# Minibinder design against a bacterial DUF2237 protein

The target is a bacterial DUF2237 domain-containing protein, and the chain used here may be one domain of it.

Target sequence: MANQKNVLGTTLKLCCGNTGYTREGFCYVPEGDIGNHSVCAIVSEEFLNYSLSRGNDLITPNPMYQFKGLKPGDKWCLCAMRWREALNMDVAPKIDLEATNEAALTIIPLETLQQFSYKN

Starting minibinder, 68 residues: SKEEERELIRLQKEIISRFKNPERGKEFIFKVLFPVDIPPPIKDQIKILKEALKSQELKDWIKEDLLQ

The site consists mostly of loops. Target Y21, R23 and the stretch from E31 to H37 make up one part, and the target loop residues from G55 to F67 another. Target strand residues W76 to C79 and the helical R82 complete it. The binder meets this surface with its first three helices and the loop between helices 2 and 3.

All structures and effects on binding come from evaluating computer models of the interface, and none is measured. Each mutant is made from the best design so far, called the incumbent, and compared with it. Swap positions always refer to the binder.

## The binder loop beside target R82

The first mutant swaps P to W at position 35 and P to L at position 41, and is expected to reduce affinity. Binder W35 keeps the backbone hydrogen bond to target R82, leans on that residue and bonds to the backbone of target R54. Further along the loop, binder L41 touches target Q66 where the proline touched Y65. The salt bridge from binder K31 to target E85 disappears. Removing two prolines may loosen the loop, but neither swap can be blamed individually.

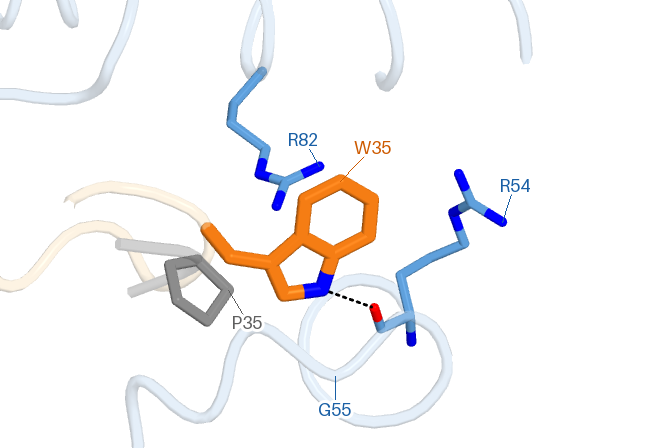
P to W at position 35 beside target R54, G55 and R82, with the old side chain in gray, the new one in orange and target residues in blue. In every panel, a dashed line is a polar contact in that particular model; the text goes by what most predictions agree on, which may be fewer bonds.

Swapping D to N at position 37 brings a large predicted loss. From the loop, binder D37 forms a salt bridge with target R82, hydrogen bonds with target H37, N56 and the backbone of C79, and bonds through its own backbone to target N56 and W76. With asparagine, the binder cannot be placed reliably. Since the two side chains are nearly the same shape, the negative charge, or the carboxylate's ability to accept hydrogen bonds at both oxygens, probably matters.

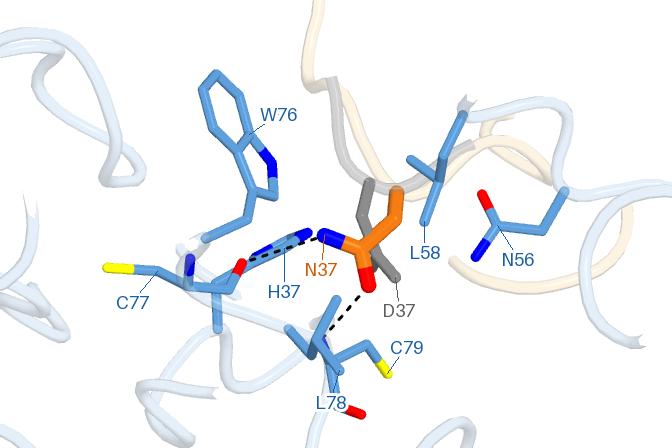
D to N at position 37 among target H37, N56, L58 and W76 to C79.

With V to Q at position 36 and D to E at position 37, the modelled interaction gets much weaker. Binder V36 only grazes target G55 to L58 and R82, and the mutant's placement is too uncertain to assign new contacts. Glutamate keeps the charge but is one carbon longer, which suggests that reach matters too, although the glutamine may share the responsibility.

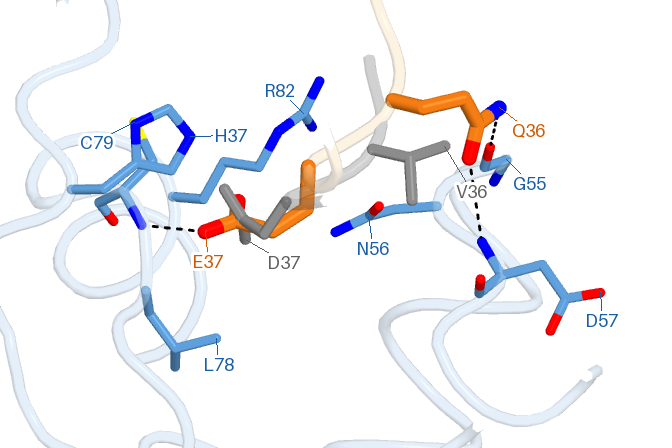
V to Q at position 36 and D to E at position 37, near target H37, N56, C79 and R82.

## Helices 1 and 2 and the adjoining loop

Changing F to Q at position 30 and P to E at position 35 is predicted to be damaging. Binder F30, in helix 2, rests against target G35, C79 and M81 and makes a backbone hydrogen bond to target R82. Glutamine only skims target I34, G35 and C79, while binder E35 retains the proline's backbone bond to target R82. Lost hydrophobic packing is a plausible cause, though a more flexible loop could contribute.

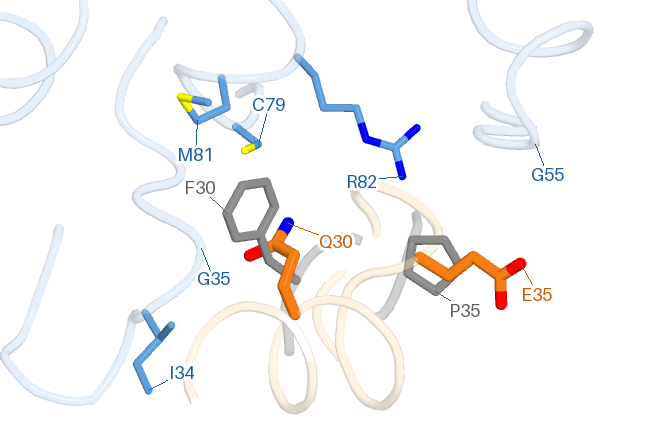
F to Q at position 30 and P to E at position 35, with target I34, G35, C79, M81 and R82.

The swaps I to V at position 9 and P to I at position 40 are predicted to be tolerated, without displacing the incumbent. Binder V9 in helix 1 still touches target E31, and binder I40 in the loop still lies against target Y65. Both remain nonpolar and keep their partners. The backbone bonds from binder F30 and F34 to target R82 drop out, while binder P39 gains contact with target R23.

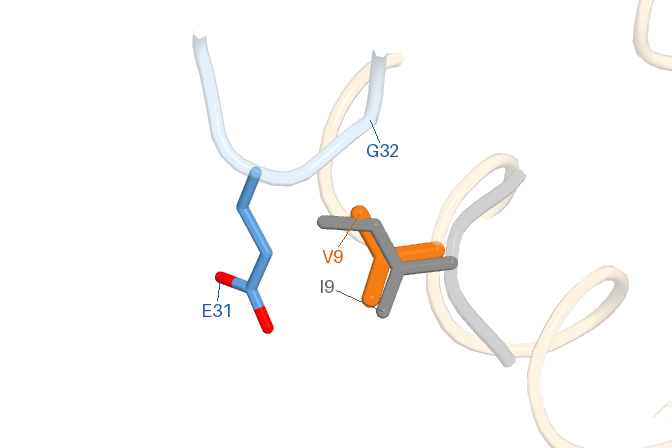
I to V at position 9 next to target E31 and G32.

Pairing Q to A at position 12 with F to I at position 30 gives a predicted loss. In helix 1, alanine stays against target I34 but cannot make the glutamine's hydrogen bond to the backbone of target G32. Binder I30 keeps target C79 and M81, but loses target G35 and the backbone bond to R82. Either the missing polar group or the different shape of the β-branched isoleucine could be responsible.

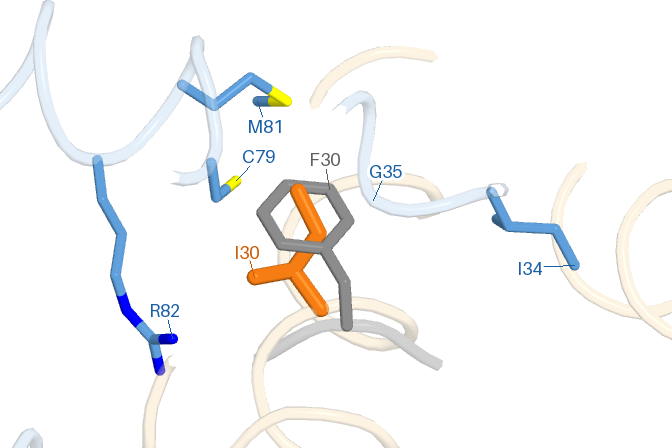
F to I at position 30 facing target I34, G35, C79, M81 and R82.

## The flanks of binder D37 and the nearby helices

A mutant with L to N at position 8 and V to W at position 36 is expected to reduce affinity. Position 8, in helix 1, remains at the margin of target Y21 and G32. Binder W36 settles against target G55 and N56 and adds a backbone bond to target H37, but binder Q12 leaves target I34 and binder K31 loses its salt bridge to target E85. The bulky ring may shift the binder, or asparagine, a poor helix former, may unsettle helix 1.

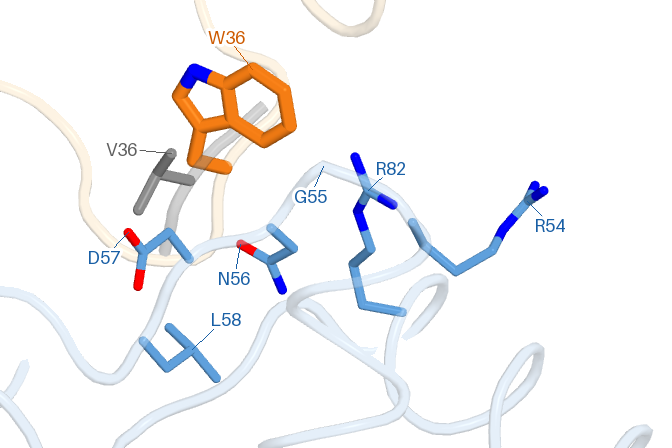
V to W at position 36 alongside target R54 to L58 and R82.

On its own, I to F at position 38 makes the modelled interaction weaker. Binder I38 nestles among target L58, Y65 and F67. Phenylalanine keeps the two aromatic partners and reaches target R23 and W76, but gives up L58, and binder F30 comes away from target M81. The ring apparently fits only by rearranging the interface, so its wider reach is no benefit.

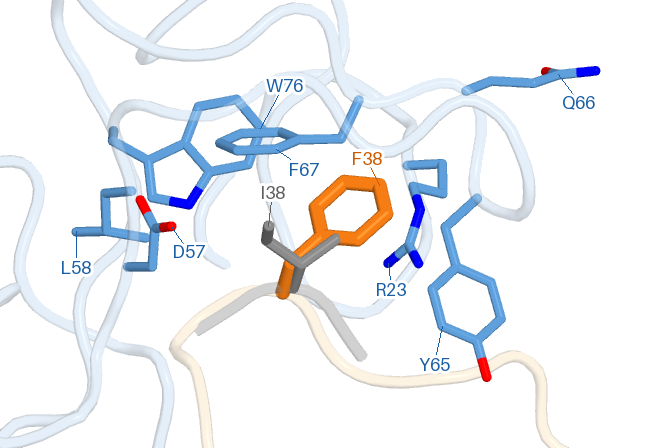
I to F at position 38 among target R23, L58, Y65, F67 and W76.

Predicted affinity is essentially unchanged by I to V at position 29 with F to L at position 30, so the incumbent stays. The shorter binder V29 nearly loses target I34. Binder L30 gives up target M81, but holds target G35 and C79, keeps the backbone bond to R82 and now packs against that arginine. Position 30 therefore seems not to need an aromatic ring, provided a hydrophobic side chain covers similar ground.

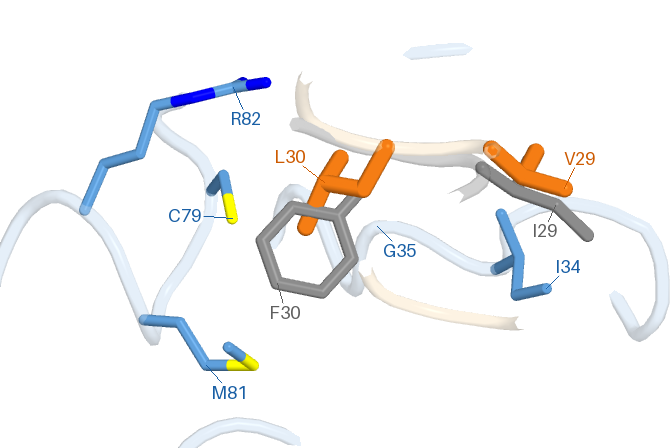
I to V at position 29 and F to L at position 30, beside target I34, G35, C79, M81 and R82.

Swapping V to T at position 36 is expected to enhance affinity, and this mutant becomes the incumbent. Where valine makes only glancing contact, binder T36 sits against target N56 and forms a backbone hydrogen bond to target R82. Threonine has valine's size and branching, with a hydroxyl in place of a methyl group. It probably suits these polar surroundings without crowding the neighbouring binder D37.

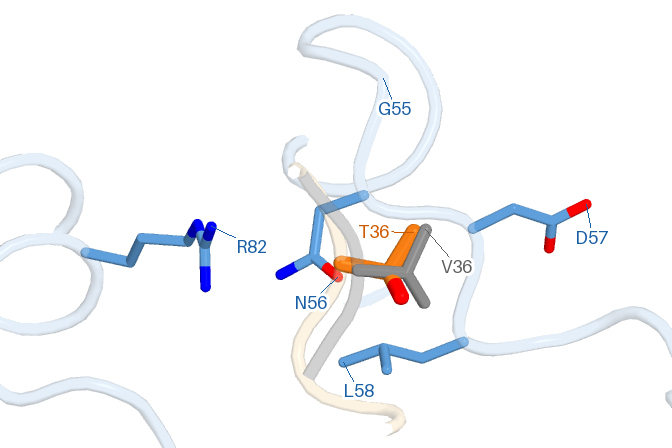
V to T at position 36 near target G55 to L58 and R82.

Combining Q to K at position 12 with I to L at position 38 is predicted to be severely damaging. Binder K12 keeps the bond to the backbone of target G32 and adds one to target Y21, but no longer packs against target G32 and I34. Helix 1 also releases target E31, losing the contact from binder I9 and the salt bridge from binder K13. Binder L38 trades target L58 for N62 and W76 while keeping Y65 and F67. Either a displaced helix or a poorer fit at position 38 could explain the result.

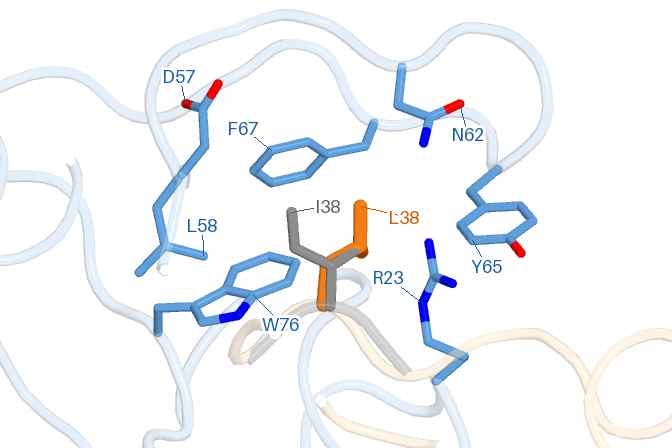
I to L at position 38 with target L58, N62, Y65, F67 and W76.

## The start of the loop and helices 3 and 4

The single swap F to A at position 34 causes a large predicted loss. Binder F34 makes a backbone hydrogen bond to target R82, whereas alanine has no persistent contact. Binder Q12 and K26 also leave target I34, and binder F30 leaves target G35, despite new contacts from binder positions 35 to 37. Alanine has the same backbone atoms, so the ring presumably helps hold the loop and helices in position.

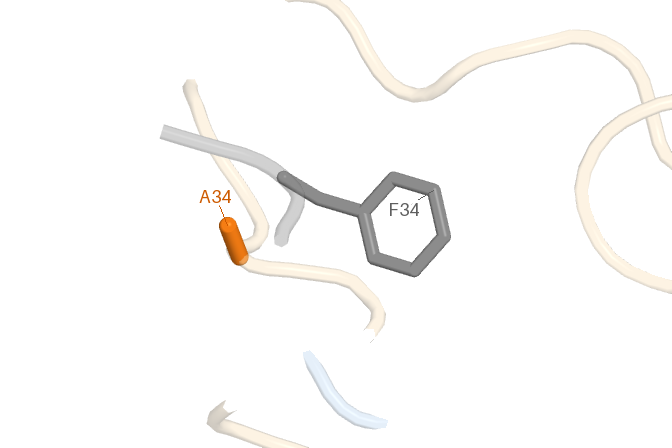
F to A at position 34, with no target residue near enough to draw.

Changing L to A at position 66 is predicted to be neutral and is not carried forward. This position lies in helix 4, and neither residue has lasting contact with the target, consistent with the lack of effect.

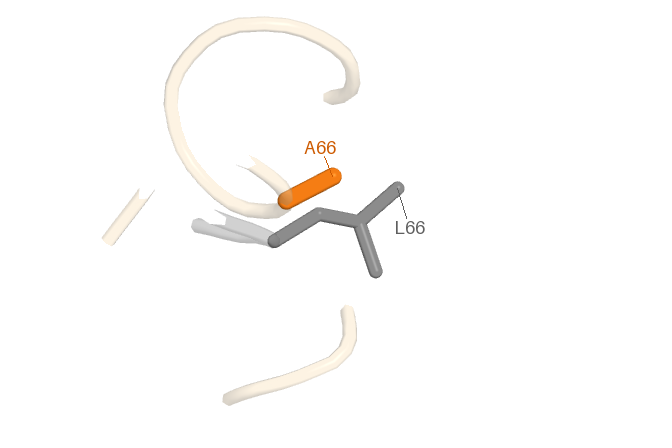
L to A at position 66, with no target residue within drawing range.

The modelled interaction gets far weaker with Q to L at position 45. Binder Q45, in helix 3, hydrogen bonds to target Y21. Leucine still touches the tyrosine but has no polar group to offer it. Contacts shift further away too: binder F30 loses target G35, while binder L33 gains target I34. The hydrogen bond may fix the binder's orientation in a way that nonpolar contact cannot.

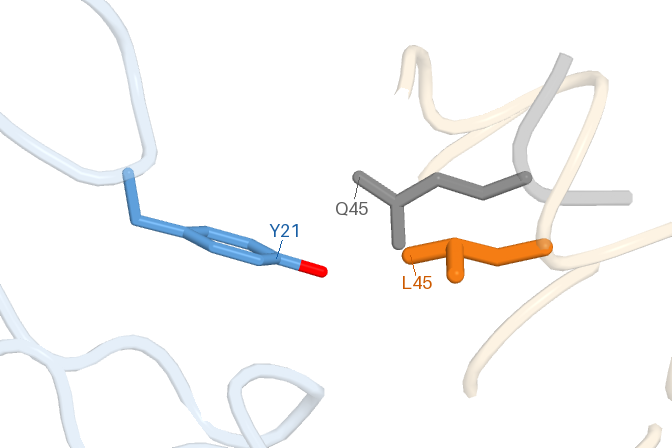
Q to L at position 45 opposite target Y21.

## Contacts with target E31, I34, Y21 and Y65

Together, I to V at position 9 and I to L at position 29 are predicted to be advantageous, and both join T36 in the incumbent. Binder V9 still meets target E31 and binder L29 still meets target I34, so the local contacts do not explain the result. Elsewhere, binder F34 gains target Y21 and I34 as binder Q12 and K26 withdraw from I34, and binder F30 exchanges its backbone bond to target R82 for packing. A subtle reseating is possible, but neither swap is tested alone.

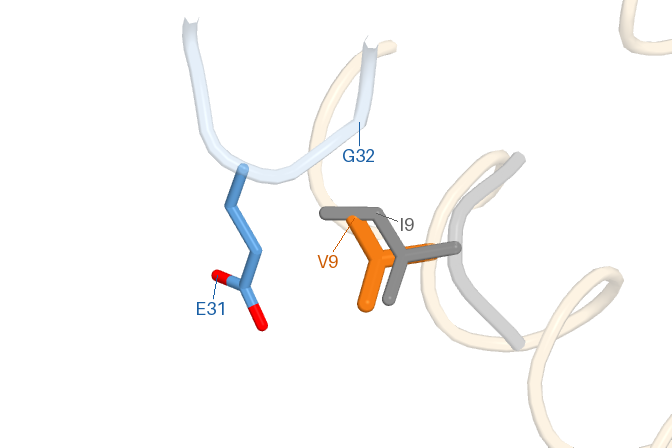
I to V at position 9 beside target E31 and G32.

Swapping P to V at position 40 and Q to I at position 45 is expected to reduce affinity sharply. Binder V40 stays against target Y65, and binder I45 touches target Y21 without the hydrogen bond. Binder P39 loses target Y21 and H37, and binder T36 loses its backbone bond to target R82. Position 45 is the likelier cause, given the large predicted loss with leucine there and the tolerated mutant containing isoleucine at position 40.

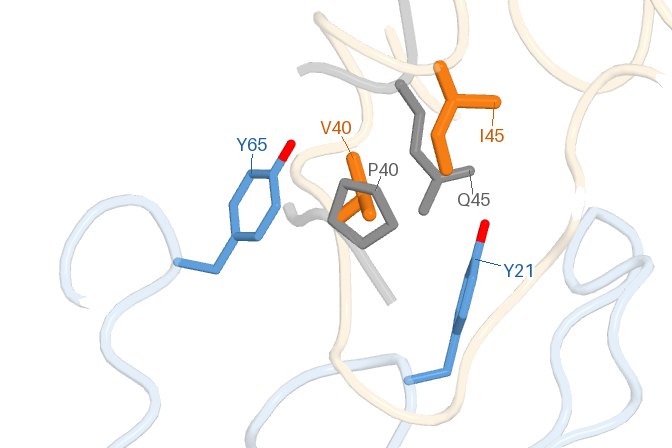
P to V at position 40 and Q to I at position 45, with target Y21 and Y65.

The mutant with P to W at position 41 and K to E at position 47 gives a predicted gain and becomes the incumbent. Binder P41 touches only target Y65, whereas tryptophan spreads across target R23, Y65 and Q66 and hydrogen bonds to the backbone of target M64. Binder L33 also picks up target I34, and binder D44 leaves target Y65. Position 47, in helix 3, has no stable target contact before or after. The indole, with its broad face and NH donor, is the more obvious explanation, although the charge reversal could act indirectly.

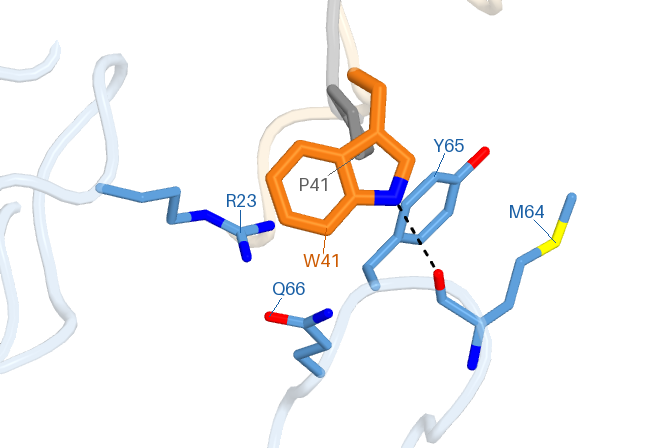
P to W at position 41 among target R23, M64, Y65 and Q66.

## The whole interface

This last incumbent is the best design overall, carrying V9, L29, T36, W41 and E47. Its interface is modelled with confidence, and its predicted interaction is far stronger than that of the starting design.

Final sequence: SKEEERELVRLQKEIISRFKNPERGKEFLFKVLFPTDIPPWIKDQIEILKEALKSQELKDWIKEDLLQ

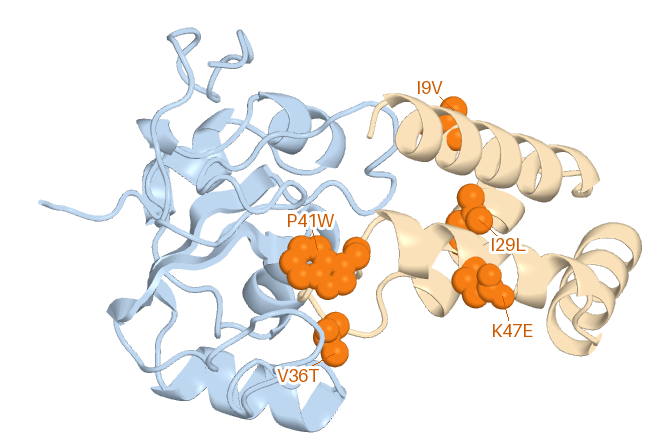
The final complex, with the target in pale blue, the binder in pale orange and side chains that differ from the start as orange spheres.

The predictions favor an interface centred on the binder's loop. Aspartate at position 37 ties together target N56, the W76 to C79 strand and R82. Phenylalanine at position 34 lies against target Y21, I34, G35 and H37 in the final model, and isoleucine at position 38 meets target Y65 and F67. From helix 3, glutamine at position 45 supplies the hydrogen bond to target Y21.

Around this core, the predictions favor a small polar threonine at position 36 and, on the evidence of paired swaps, tryptophan at position 41, phenylalanine or leucine at position 30, and aliphatic residues at positions 9 and 29. They also support keeping binder Q12 and K13 opposite target G32 and E31. They argue against altering the charge or length of binder D37, cutting binder F34 back to alanine, reshaping position 38 or making position 45 nonpolar. Added bulk calls for caution at positions 35, 36 and 38, where mutants with new aromatic rings make fresh contacts yet are predicted to bind more weakly.